Q: What is the target, and where does the binder sit?

A: It is a DUF4279 domain-containing protein from Bacillaceae. The binder, a nanobody, sits on a mostly helical patch where hydrophobic side chains lie among polar and charged ones. All structures and outcomes here come from computation, and none is a laboratory measurement.

Q: Here is the target sequence: MIIFFMNQFKSILELNNIEERNMDHTSVMTYFEIKGDNFPIEYVTKLLEINPTNSYIKGEEIITTRKRKIIPIKRRYRTYTSWKLSTNYIETLDANKQAKEIIGSLLSKVNELIAIKRIYECEFVLMQVPIIENGCCSGIWYDQDVINFCSKIEASIEIDLFANPYESDWDLDD

And here is the starting nanobody, numbered straight along the chain: QVQLVESGGGLVQVGGSLRLSCVVSGSIDNILIMGWYRQAPGKRREMVADIFKNGITNYAGSVKGRFTISRDNAKKTSYLQMNNVKPEDTGVYYCRLYSSEDYWGQGTQVTVSS

Predicted starting complex, target first:
């Protein structure tokens, strides 16, 4: 749990009000993903009655958007099919609440999810992507509702953690 | 014990029609998905059509518009209506269902001639 980082920096942060700035900048994005080889995205969408926020098919070219003319990069292709239900990045320290919001629309669909997993040989992931600013976080934990739901559908829970270095209050004053 | 019994296979002329049936017997509840798969000689088994308990259907691109899957939940039966058949529709057709486990039938031969 990342509460440890906040406690270790408390004395320094309190001197310069860094704690307030740090808490305002940490953000979390959360998604539920169905991934597999060749499952039919439109059929899955109809079964769940939920439109995905993003989806792609194995073999699709990954299109890189660039603002400046540069040397062409190597063409890349999706290695699996994906159906995602995602939040935006939200400035928050409560990752569990976001996880519960994502799974809330899926709670009535356990049977459908299990059938999708078995028929199409899919994997399920609940992914959280926190971007921690200046060491400011409240820890990441999951309540029993999240744990039990993920267990029922055999989903993994994964964290793709980004921790940016301390910003500038110390640098500016030094 | 759960058994899937396919019927209705056989020889059909190009452009003709055939109706396959799959009757599920045994103690089974809550059949979530029923489906039909096929395997041509020298090819992998491929999905033809699926139908979920609430009637939502999915079709392989090669059969869309020509084949229709339906199910009768009370009779635990699925049907595959094959219209305007083509030589590439030749193969062994297997019934599949999922409830808490995955079940397959023994298959029924469909041969499209001329």
């Amino acid at each position: 749990m990342i509460i440890f980082f906040m406690n270790q920096f408390k004395s320094i942060l309190e001197l310069n009000n860094i704690e307030e700035r740090n808490m305002d900048h940490t953000s979390v994005m959360t998604y539920f993903e169905i991934k597999g080889d060749n499952f039919p995205i439109e059929y899955v969408t109809k079964l769940l009655e939920i439109n995905p926020t993003n989806s792609y098919i194995k073999g699709e070219e990954i299109i890189t958007t660039r603002k400046r003319k540069i040397i062409p990069i190597k063409r890349r292709y999706r290695t699996y099919t994906s159906w995602k239900l995602s939040t935006n990045y939200i400035e928050t320290l409560d990752a569990n609440k976001q996880a519960k919001e994502i799974i809330g629309s899926l709670l009535s669909k356990v049977n459908e999810l299990i059938a999708i997993k078995r028929i199409y040989e899919c994997e399920f992931v609940l992914m959280q992507v926190p971007i921690i600013e200046n060491g400011c976080c409240s820890g990441i934990w999951y309540d029993q509702d999240v744990i039990n739901f993920c267990s029922k559908i055999e989903a993994s829970i994964e964290i793709d953690l980004f921790a940016n270095p301390y910003e500038s209050d110390w640098d500016l004053d030094d | 014990q759960v058994q899937l019994v396919e019927s209705g296979g056989g020889l059909v002329q190009v452009g003709g029609s055939l109706r396959l049936s799959c009757v599920v017997s045994g103690s089974i509840d809550n059949i979530l998905i029923m489906g039909w798969y096929r395997q041509a000689p020298g090819k992998r088994r491929e999905m033809v059509a699926d139908i979920f308990k609430n009637g939502i259907t999915n079709y392989a691109g090669s059969v869309k518009g020509r084949f229709t899957i339906s199910r009768d939940n009370a009779k635990k039966t699925s049907y595959l209506q094959m219209n305007n058949v083509k030589p590439e529709d030749t193969g062994v057709y297997y019934c599949r269902l999922y409830s808490s486990e995955d079940y397959w039938g023994q298959g029924t031969q469909v041969t499209v001639s001329s």

What touches what?

A: In the binder's CDR1, L32 rests on the target's N111 and A115, and I33 on A115. In CDR2, D50, F52, I56 and N58 together cover target residues P40, Y43, K46, L47 and E112, and D50 hydrogen-bonds to Y120. In CDR3, R96 meets the target's I119, while Y98 lies across I114, A115, R118 and I119. This design is the reference until a mutant outranks it.

Q: Is the binder improved by I33→G with S100→T?

A: It appears not; predicted binding worsens sharply. The model cannot place this mutant reliably. Glycine removes the side chain that met the target's A115 and loosens the backbone. That seems a likelier cause than replacing S100, which has no stable contact, but the mutations are not separated.

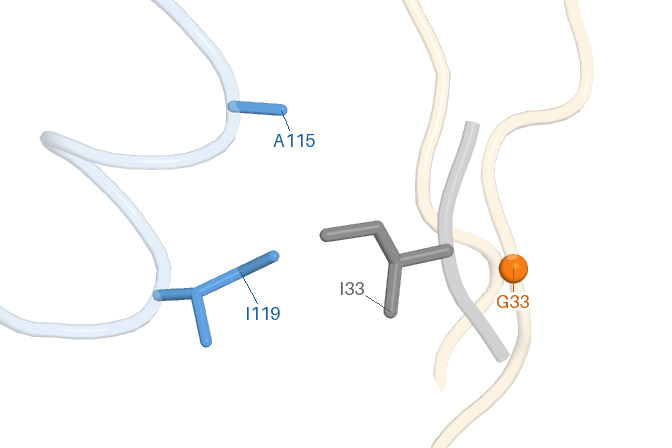
I33→G near target A115 and I119, with the old side chain gray, the new one orange and target residues blue. Only one of the repeated predictions is pictured each time, with dashes for its possible hydrogen bonds; only those that persist from model to model count as bonds in the text.

Q: I'm deciding whether to order the mutant with L32→Q and F52→Y. Does it bind better or worse than the reference?

A: Much worse, by prediction. No dependable pose emerges. Glutamine puts an amide where leucine met the target's N111 and A115, and tyrosine adds a hydroxyl to the ring beside L47 and E112. Either polar group could be costly to bury.

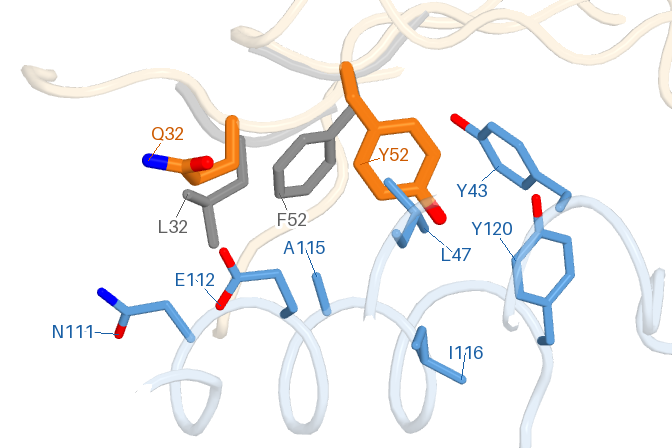
F52→Y and L32→Q, overlaid on the reference pose, with target Y43, L47, N111, E112, A115, I116 and Y120.

Q: Does N30→R raise, lower or preserve binding?

A: It lowers predicted binding. In CDR1, N30 only grazes the target's N111, and arginine finds no lasting partner. So small a contact change leaves the drop unexplained.

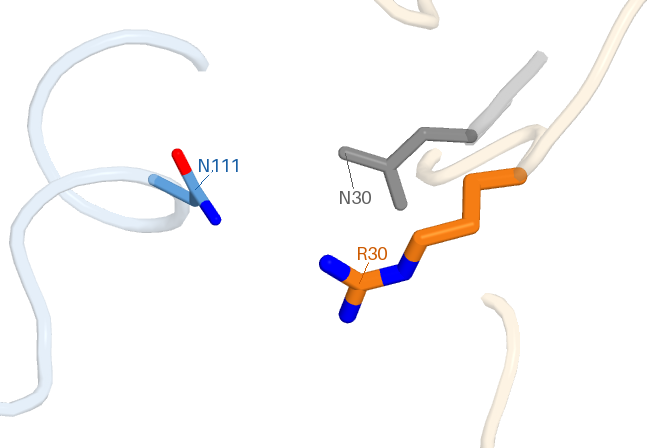
N30→R beside target N111.

Q: Does Y98→F improve the binder?

A: It appears not; predicted binding is about the same. Phenylalanine covers the target's I114, A115, R118 and I119 just as tyrosine does, suggesting that the ring does the work and the hydroxyl is dispensable. The reference keeps Y98.

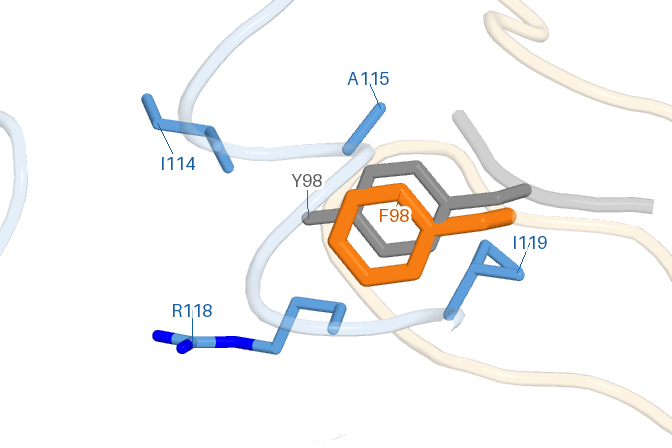
Y98→F with target I114, A115, R118 and I119.

Q: Would a mutant with I56→F, T57→I and R96→K bind better or worse?

A: Far worse, the model predicts. Its placement becomes uncertain. Phenylalanine may crowd the target's Y43 and K46, where I56 sat, and lysine may not reproduce arginine's fit against I119. T57 only brushed Y43. No single mutation can be blamed.

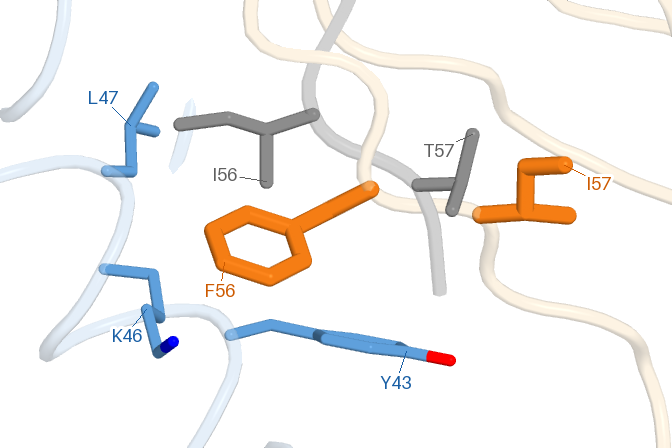
I56→F and T57→I near target Y43, K46 and L47.

Q: Do I56→L and D102→T together raise, lower or preserve binding?

A: They raise predicted binding. L56 keeps the contacts with the target's Y43 and K46, reaches L47 too, and gains a backbone hydrogen bond to Y43. In CDR3, position 102 merely trades a faint touch on I119 for one on R118. Leucine's different branching plausibly fits better, though neither mutation is tested alone. Both enter the new reference.

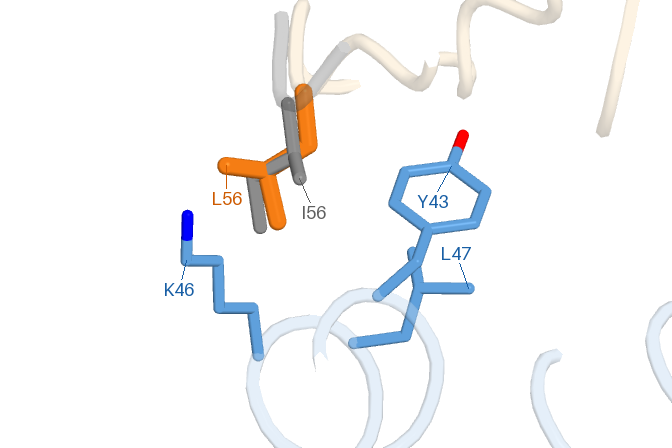
I56→L with target Y43, K46 and L47.

Q: Is that reference improved by N30→Q, I33→V and N58→Y?

A: It appears not; predicted binding falls steeply. Q30 still grazes the target's N111, and Y58 still meets P40 and Y43. But I33 now spans A115 and I119, and valine keeps only I119. Elsewhere, F52 loses a backbone hydrogen bond to Y43, R96 loses its bond to the I119 backbone, and Y98 leaves I119. The smaller valine or the bulkier tyrosine may shift the whole interface.

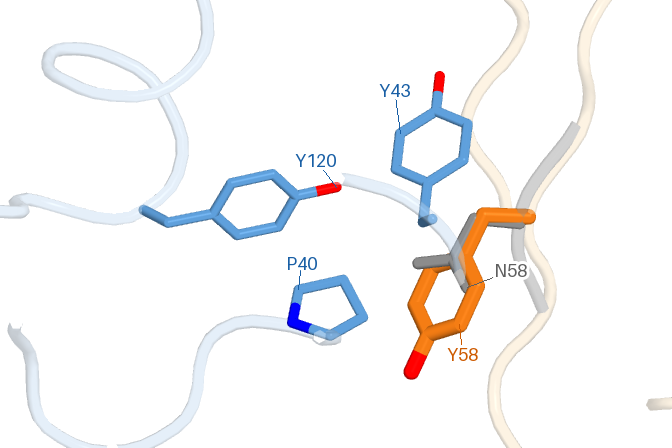
N58→Y with target P40, Y43 and Y120.

Q: Would N30→R on the current reference bind better or worse?

A: Worse; computed binding drops. Both asparagine and arginine make only glancing contact with the target's N111, so the contacts offer no reason.

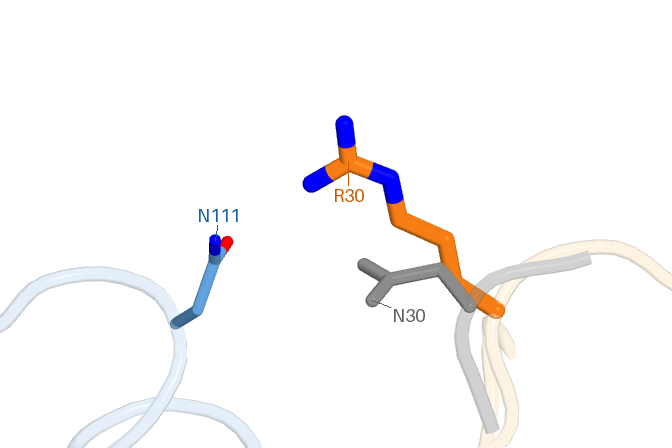
N30→R near target N111.

Q: Do I33→T, T57→P and S100→D raise, lower or preserve binding?

A: They raise it in the prediction. Threonine, branched like isoleucine, holds the target's A115 and I119. P57 still only brushes Y43, and D100 has no stable contact. The neighbors readjust: F52 gains N111 and A115, and D50 gains I119, while the D50–Y120 and F52–Y43 hydrogen bonds and the N58–P40 contact disappear. Proline might stiffen CDR2 helpfully, but the credit belongs to the set, and all three carry forward.

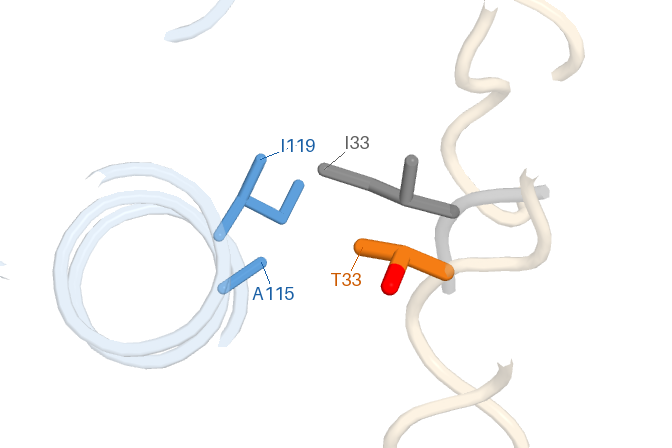
I33→T with target A115 and I119.

Q: Does K53→Y improve the binder?

A: It appears not; predicted binding is much weaker. In CDR2, K53 lightly touches the target's N111, whereas tyrosine settles on nothing. F52 loses N111 and D50 loses I119, although Y98 gains A115. A bulky ring here may disturb the neighboring F52, or the lost charge may matter.

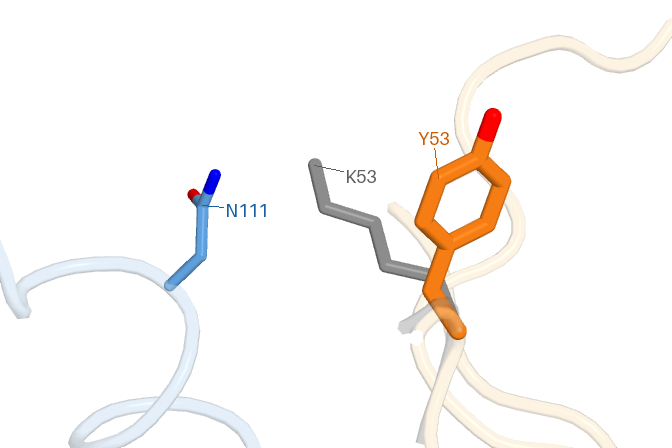
K53→Y beside target N111.

Q: Suppose I order N30→R on the reference as it now stands. Better or worse?

A: Better; predicted binding improves. Arginine gives up the faint touch on the target's N111 and forms no stable contact. D50 regains its hydrogen bond to Y120 but leaves I119, and R96 loses a bond to the R118 backbone. Since this mutation hurt in the earlier backgrounds, its effect seems indirect and dependent on context. R30 joins the reference.

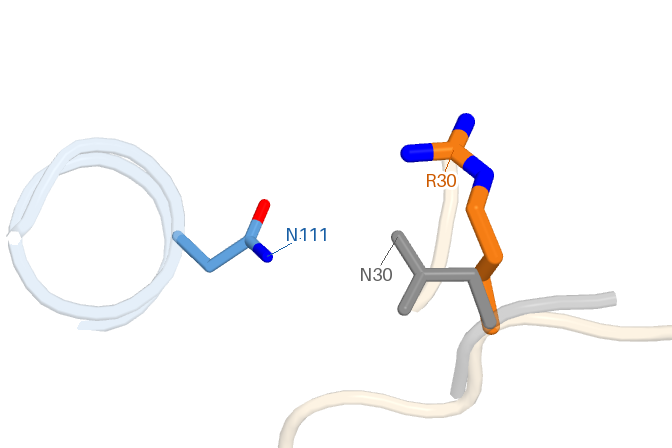
N30→R shown with target N111.

Q: Do L32→M, T33→P and R96→P raise, lower or preserve binding?

A: They lower predicted binding greatly. The model finds no convincing arrangement. L32 met the target's N111 and A115, while T33 and R96 both met I119. Methionine is more flexible than leucine, and each proline removes a backbone hydrogen-bond donor and may distort the binder. Their shares cannot be told apart.

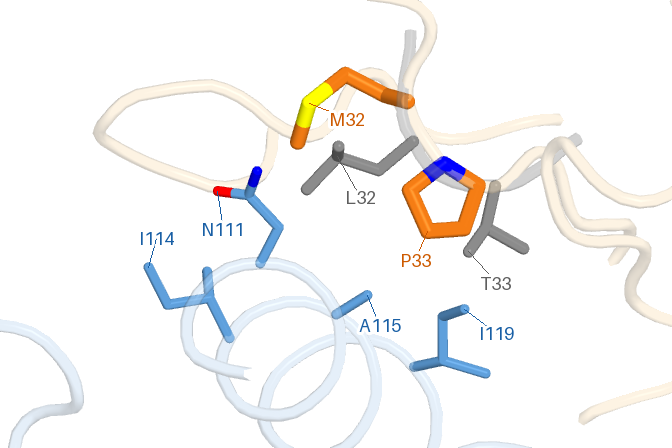
T33→P and L32→M with target N111, I114, A115 and I119.

Q: Is the binder improved by F52→H with R96→P?

A: It appears not; modelled binding worsens badly. The pose is unreliable. Histidine is smaller and more polar than the phenylalanine spanning the target's L47, N111, E112 and A115, and proline removes arginine's reach to I119. Either could account for the loss.

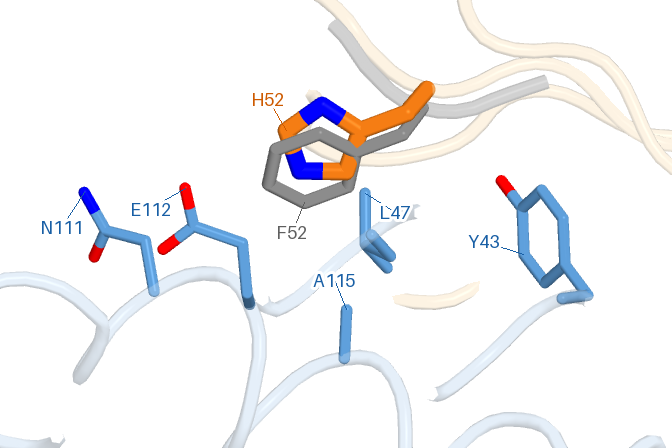
F52→H, overlaid on the reference pose, with target Y43, L47, N111, E112 and A115.

Q: Would an L32→R mutant bind better or worse?

A: Much worse, according to the model. It cannot be docked with confidence. Leucine fitted against the target's N111 and A115, and a long, charged side chain probably suits that spot poorly. Here the mutation stands alone, so the loss traces to position 32.

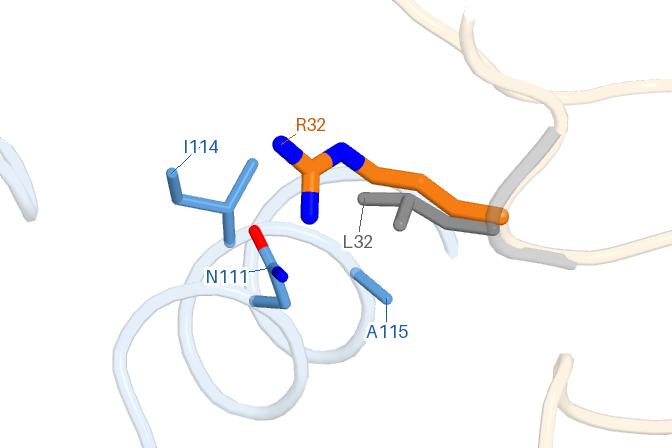
L32→R, overlaid on the reference pose, with target N111, I114 and A115.

Q: Does N58→L raise, lower or preserve binding?

A: It lowers predicted binding drastically. No trustworthy pose remains. In the reference, N58 lies against the target's P40 and Y43 and hydrogen-bonds to Y120. Leucine is similar in size but cannot make that bond, which suggests the amide matters.

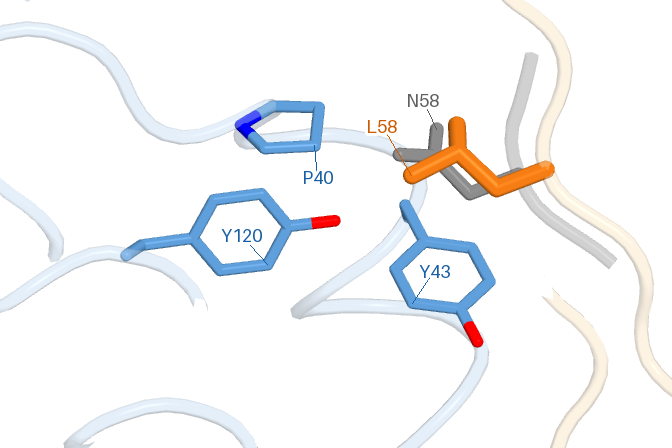
N58→L with target P40, Y43 and Y120.

Q: Which design comes out best overall?

A: The one carrying N30→R, I33→T, I56→L, T57→P, S100→D and D102→T. Its predicted binding is far better than the start's, and its interface is modelled with confidence.

Its sequence is: QVQLVESGGGLVQVGGSLRLSCVVSGSIDRILTMGWYRQAPGKRREMVADIFKNGLPNYAGSVKGRFTISRDNAKKTSYLQMNNVKPEDTGVYYCRLYSDETYWGQGTQVTVSS

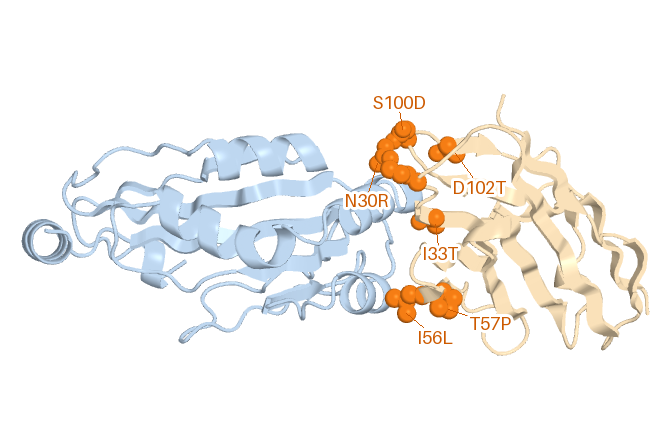
The final complex, with the target pale blue, the binder pale orange and side chains that differ from the start as orange spheres.

Q: What does this target want from a binder?

A: The predictions favor nonpolar packing with well-placed hydrogen bonds. On the binder, that means leucine at 32 against the target's N111 and A115, phenylalanine at 52 across L47, N111, E112 and A115, and leucine at 56 against Y43, K46 and L47. Position 98 takes either tyrosine or phenylalanine beside I114 and R118. T33 and R96 meet I119, while the polar D50 and N58 hydrogen-bond to Y120. Arginine at 30 is favored in only one background.

The clearest things to avoid are arginine at 32, tyrosine at 53 and leucine at 58. More polar rings at 52, phenylalanine at 56, glycine, valine or proline at 33, and replacements for R96 also fare poorly in the predictions, but only alongside other mutations, so those warnings are less certain.